Side-chain replacements in a minibinder against a Caenorhabditis remanei BTB domain-containing protein

Target sequence: MTQPGPSSSSKKTDAPKFDGSDPRLFDAVVQVEKRKFFVKKNVLAEHSKEFYNTFFVEKKTSTTESPIVLDDWRAKDFQNFLEVINGYTNINDHNVVSVIHMARLLECERLQKRCLTHMMVESNESPKKRLQWAFDLELKKLKIKVLSEIKTIEQLKTVMPSSDVSTYGPEDTFLLFEKSLDVQGIRKKVLPP

Starting binder: RRRRRRRRRRRRRRRRRELLRKLDELAETMAPVIFGGDPDAYLEYKDEYRELLEELEEDEDED

A model of the two together, with the target as the first chain:
Amino acid sequence: MTQPGPSSSSKKTDAPKFDGSDPRLFDAVVQVEKRKFFVKKNVLAEHSKEFYNTFFVEKKTSTTESPIVLDDWRAKDFQNFLEVINGYTNINDHNVVSVIHMARLLECERLQKRCLTHMMVESNESPKKRLQWAFDLELKKLKIKVLSEIKTIEQLKTVMPSSDVSTYGPEDTFLLFEKSLDVQGIRKKVLPP
Amino acid sequence: RRRRRRRRRRRRRRRRRELLRKLDELAETMAPVIFGGDPDAYLEYKDEYRELLEELEEDEDED
């Protein structure tokens, strides 16, 4: 039995390499950047609509000499993704941004929701960091969640990722203006028809 | 047919840049609200900003 078996606790030794050293543990080869990952089709397809289509609808094959290539992706992000879906690690503050990026690209709906849940209620990061995540990743539910926790203008100033308003996109700028007016007690004086 | 599509894309990109520039100008005018200025002075700009933002979103949906 291999050393990197899944465990619910105290795993601290070796990150899995997905390097094909045990031929019983893979049936497909995926290349990201210059790195080849030896993976199981059913694990990928269970989480990813993109890989389900590739492996079981289009029935693409792959070998070490002719791998499935993922252009414009980072090998570290794919490694993190594989570690989570194979159960070697849980979503945490260190991997969640990397994993949600891959989950979006690979159409992993359940994993995307799991990452969002972590960011909304499980993370130990500051509200400032979580708001930065929300803006950078365009996570509307997380934006609403973090902003709802702010009750004063001083709290808003503290949690803004930047004091320079010009650094935000127009939607995020509007949300910040609306929150600023709300916490100062300013209300819309005329409702639009 | 292909020439008309290129002209529509060029006009849309120019329109988008104009909307983004206007939004940036309004954001600079409204920035004191976030830092504790007089927010009553900026209430009328909020509706203009929202309208420009909605117009920007409609242009993105046409593609």

The site on this BTB domain-containing protein is mostly helical and runs from Ile153 to Lys188; every residue below numbered 63 or lower is the binder's. The target offers nonpolar side chains such as Pro170, Phe174, Phe177 and Leu181 alongside polar ones such as Glu178 and Gln184, and the binder meets them with two helices and the connecting loop. All structures and all effects on binding come from computation, not measurement. Each mutant is built on and compared with the working design, the best so far.

1. Pro39Ala + Lys46Arg + Tyr49Pro is predicted to impair binding. Originally, Pro39 rests on target Ile186, Lys46 forms a salt bridge with Glu178, and Tyr49 covers Pro170, Thr173 and Phe174 while hydrogen bonding to the Pro170 backbone. The mutant cannot be placed reliably. Proline is a plausible culprit, since it removes the ring and tends to break a helix, but the replacements are not separated.

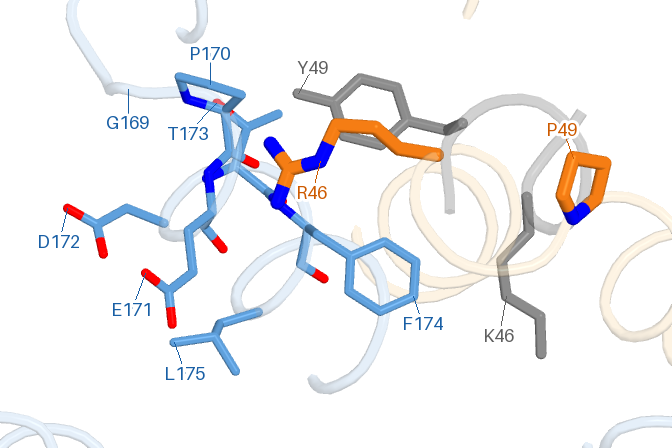
Tyr49Pro and Lys46Arg, overlaid on the earlier pose near target Pro170, Thr173 and Phe174, with old side chains gray, new ones orange and target residues blue. Only one of the repeated predictions is pictured each time, with dashes for its possible hydrogen bonds; the text counts only contacts that most of the models share.

2. Leu20Ile + Ala31Arg + Pro39Thr is predicted to destabilize the complex. Leu20 only grazes target Pro170, whereas Ala31 sits against Val165 and Pro39 against Ile186. No trustworthy pose emerges. A long, charged arginine may fit poorly where alanine meets a nonpolar surface, though losing Pro39 could also matter.

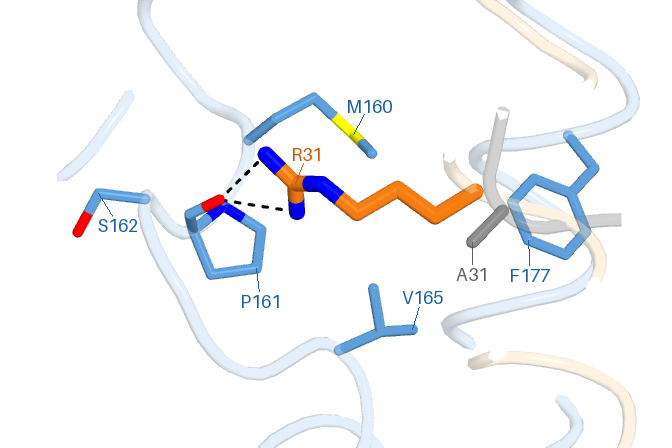
Ala31Arg beside target Met160, Val165 and Phe177.

3. Tyr49Phe is predicted to impair binding. Phenylalanine retains the ring that lies on target Pro170, Thr173 and Phe174, yet the binder's placement becomes uncertain. Only the hydroxyl is gone, which suggests that its hydrogen bond to the Pro170 backbone helps anchor the second helix.

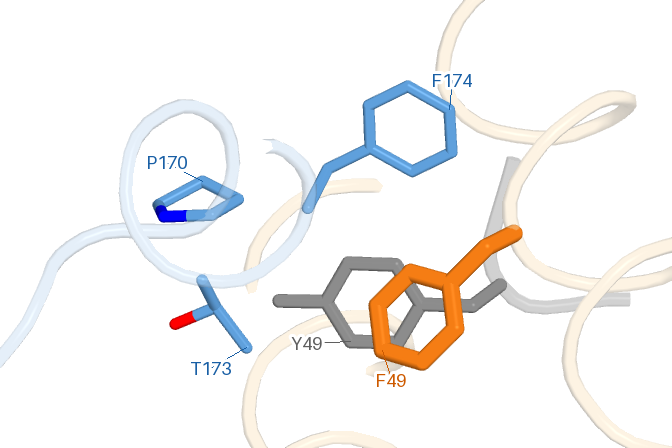
Tyr49Phe with target Pro170, Thr173 and Phe174.

4. Lys46Tyr is predicted to stabilize the complex, and becomes the working design. Lysine pairs with target Glu178 and touches Leu181. Tyrosine trades the salt bridge for a hydrogen bond to the same glutamate and spreads across Phe174, Glu178, Leu181 and Lys188. The likely advantage is a broad ring that covers more surface while still giving the acid a polar partner.

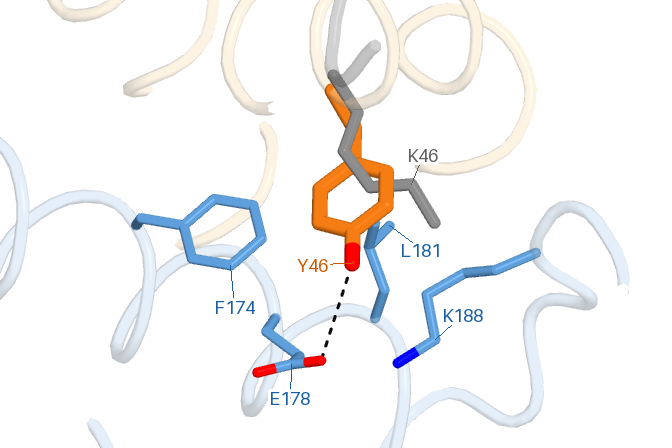
Lys46Tyr among target Phe174, Glu178, Leu181 and Lys188.

5. Met30Ile + Ile34Met + Leu53Gln is predicted to impair binding severely. The pose shifts: Ile30 adds target Phe174 to its Phe177 contact, and Met34 leaves Met160 but reaches Val165, Thr173 and Leu176. Gln53 keeps none of leucine's steady contacts with Pro170, Glu171 and Phe174. Giving up that nonpolar cover may be the cost, although any of the three could contribute.

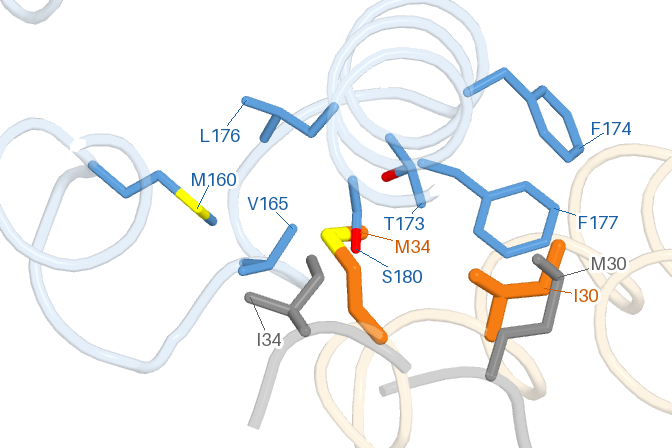
Ile34Met and Met30Ile near target Val165, Phe174, Leu176 and Phe177.

6. Glu28Ala + Ile34Met + Tyr42Lys is predicted to improve binding, and all three are carried forward. Position 28 has no stable target contact before or after. Met34 keeps target Phe177, exchanges Met160 for Val165 and Leu176, and makes a backbone hydrogen bond to Ser180. Where Tyr42 has no lasting contact, Lys42 lies along Phe177 and Leu181 and hydrogen bonds to Ser180 and Gln184. Lysine's greasy stem and polar tip seem to suit this mixed surface, but the credit cannot be divided.

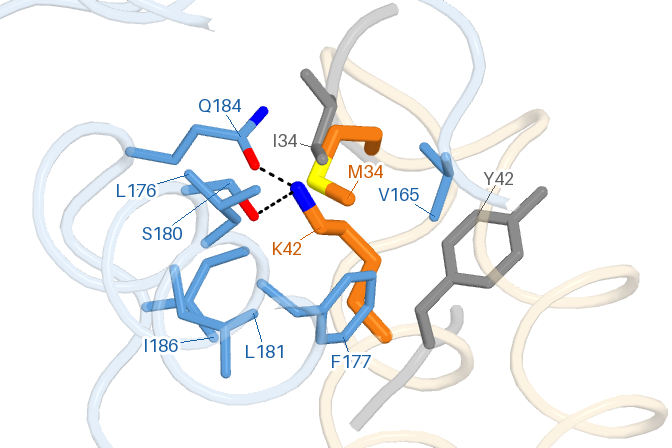
Ile34Met and Tyr42Lys around target Leu176, Phe177, Ser180, Leu181 and Gln184.

7. With Met30Gln + Tyr49Phe + Leu53Gln, the complex is predicted to be strongly destabilized. The model settles on no dependable pose. Glutamines replace the nonpolar side chains on target Phe177 and on Pro170 and Phe174, and the Tyr49 hydroxyl, already implicated by mutant 3, disappears. These losses may compound one another.

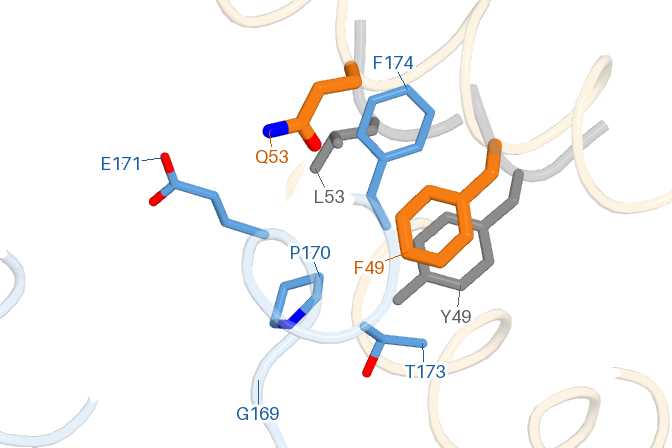
Tyr49Phe and Leu53Gln near target Pro170, Thr173 and Phe174.

8. Met30Ile alone is predicted to leave binding essentially unchanged, and the working design stays. Isoleucine sits on target Phe177 as methionine does, so either nonpolar shape appears acceptable. With Met34 also tolerated in mutant 6, suspicion for mutant 5 falls mainly on Leu53Gln, though the backgrounds differ.

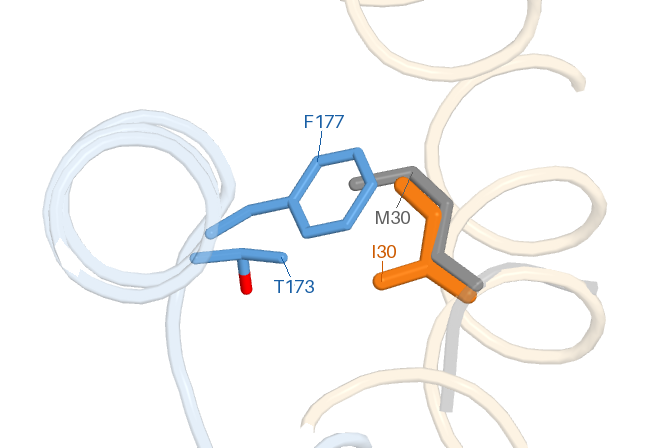
Met30Ile beside target Thr173 and Phe177.

9. Leu23Phe + Lys42Ile + Arg50Gln is predicted to impair binding substantially. Phe23 still meets target Pro170, and Gln50 still meets Phe174. Ile42 keeps Phe177 and Leu181 and adds Ile186, but cannot make lysine's hydrogen bonds to Ser180 and Gln184. That is the clearest loss, hinting that nonpolar packing alone is insufficient here, although the other replacements may share the blame.

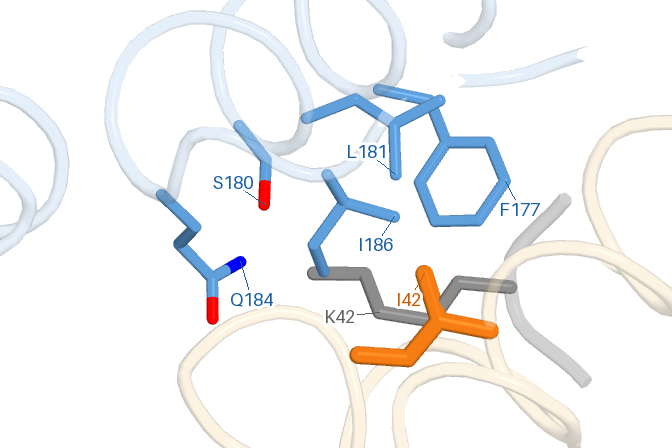
Lys42Ile with target Phe177, Ser180, Leu181, Gln184 and Ile186.

10. Met30Ile + Gly36Ser + Tyr45Leu is predicted to stabilize the complex, and takes over as the working design. Ile30 now touches target Val165 as well as Phe177. Leu45 takes tyrosine's place on Phe177, and Ser36, like glycine, merely brushes Gln184. The Met34 backbone gains a hydrogen bond to Gln184, while Lys42 loses its bond to Ser180. Since Met30Ile alone is neutral, the gain probably involves the other replacements, but the contacts do not show how.

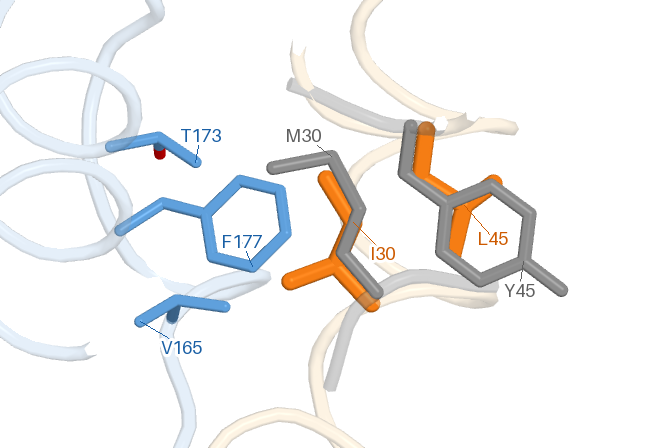
Met30Ile and Tyr45Leu near target Val165, Thr173 and Phe177.

11. A large destabilization is predicted for Ile30Ser + Tyr46Ser + Arg50Lys. There is no reliable pose to inspect. Serine is probably too small and polar to replace either Ile30 on target Val165 and Phe177 or the Tyr46 ring spanning Phe174 to Lys188. Arg50Lys, over Phe174, preserves the charge, and its own effect is unknown.

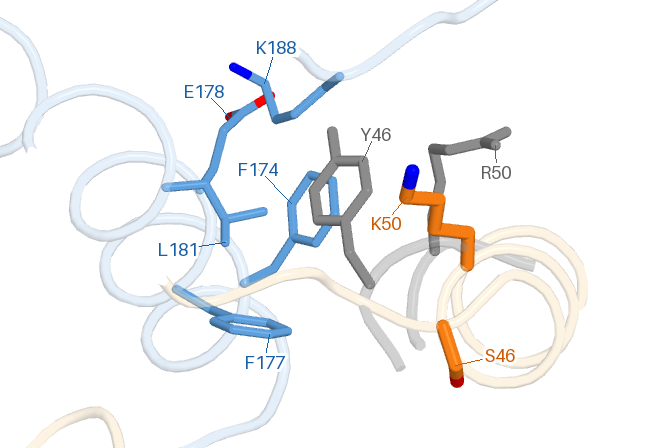
Tyr46Ser and Arg50Lys, overlaid on the earlier pose near target Phe174, Glu178 and Leu181.

12. Asp24Ser is predicted to have little effect on binding, and is not kept. Neither side chain engages the target consistently, which probably explains the indifference. Elsewhere, Tyr46 loses touch with target Lys188 at no evident cost.

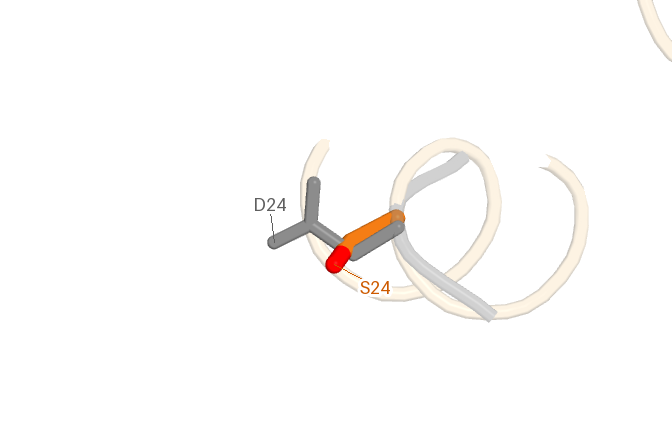
Asp24Ser, with no target residue near enough to draw.

13. Ala27Asn is predicted to destabilize the complex. Alanine rests against target Ser166, whereas asparagine contacts Thr173. Binder Ile30 loses Val165, while Ala31 picks it up. The larger, polar side chain may disturb the fit of the first helix, but with contacts both gained and lost, the cause is unclear.

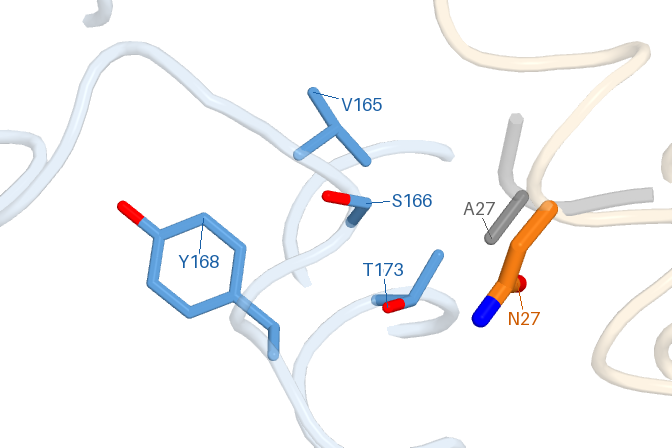
Ala27Asn near target Val165, Ser166 and Thr173.

14. Leu23Tyr + Ile30Val + Lys42Glu is predicted to impair binding heavily. Tyr23 remains on target Pro170, and Val30 keeps Val165 and Phe177 while adding Thr173. Glu42 still hydrogen bonds to Gln184 and now touches Ile186, but gives up Phe177 and Leu181. Together with mutant 9, this suggests that position 42 needs both packing and a polar tip. However, both mutants also put an aromatic ring at 23, an equally consistent explanation.

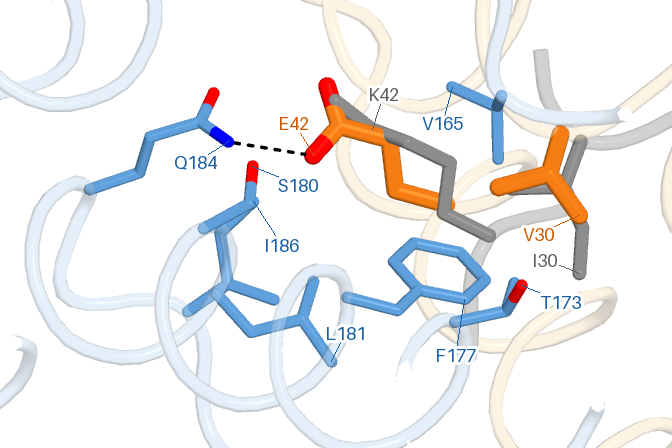
Lys42Glu and Ile30Val near target Val165, Phe177, Leu181 and Gln184.

15. Met34Ser + Leu43Phe + Tyr46Asn is predicted to destabilize the complex greatly. The mutant's position cannot be modelled with confidence. In the working design, Met34 nestles among target Met160, Val165, Leu176 and Phe177, Leu43 touches Ile186 and Lys188, and Tyr46 covers the surface around Glu178. Shrinking both 34 and 46 to short polar residues plausibly strips away too much packing; the part played by Phe43 is unresolved.

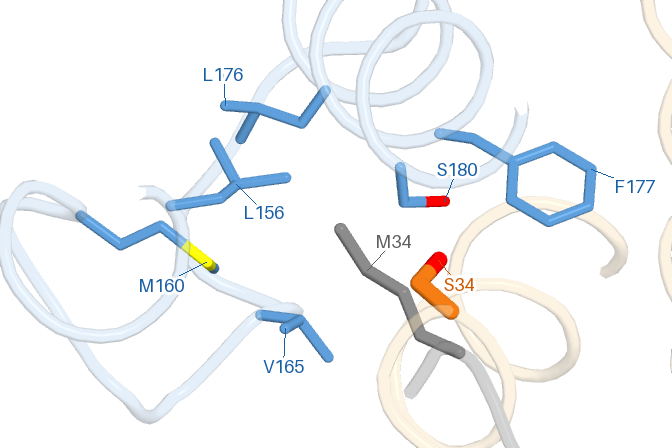
Met34Ser among target Met160, Val165, Leu176 and Phe177.

The best design overall is mutant 10, carrying Glu28Ala + Met30Ile + Ile34Met + Gly36Ser + Tyr42Lys + Tyr45Leu + Lys46Tyr. It has a confidently modelled interface and is predicted to bind far better than the starting binder.

Final sequence: RRRRRRRRRRRRRRRRRELLRKLDELAATIAPVMFSGDPDAKLELYDEYRELLEELEEDEDED

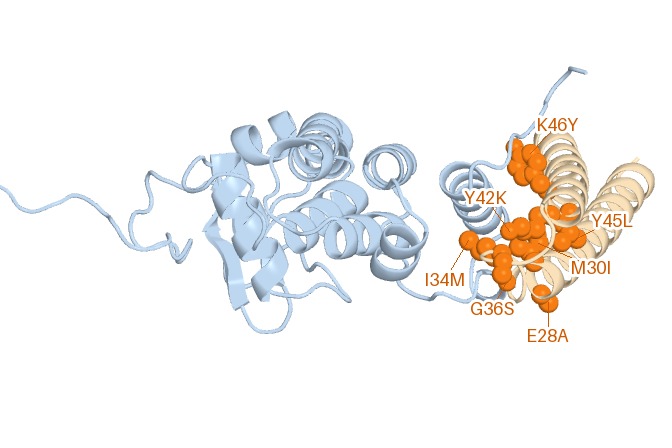
The final complex, with the target pale blue, the binder pale orange and side chains that differ from the start as orange spheres.

Against this target, the predictions favor nonpolar cover for its exposed phenylalanines, with hydrogen bonds along the edges. The firmest evidence, from single replacements, is for two binder tyrosines: Tyr46, which lies on target Phe174 and Leu181 and bonds to Glu178, and Tyr49, whose hydroxyl appears to hold the Pro170 backbone. Position 30 accepts methionine or isoleucine against Phe177, and position 27 does better with alanine than asparagine.

Combined replacements give more tentative support to methionine at 34 and leucine at 45 around target Phe177, leucine at 53 over Pro170 and Phe174, and lysine at 42 reaching across Phe177 and Leu181 to Gln184. Binder Phe35 also covers Ile153, Leu156 and Lys157, but is never varied. The predictions argue against losing the Tyr49 hydroxyl and, less certainly, against short polar residues at 30, 34 or 46, glutamine at 53, isoleucine or glutamate at 42, and aromatic rings at 23.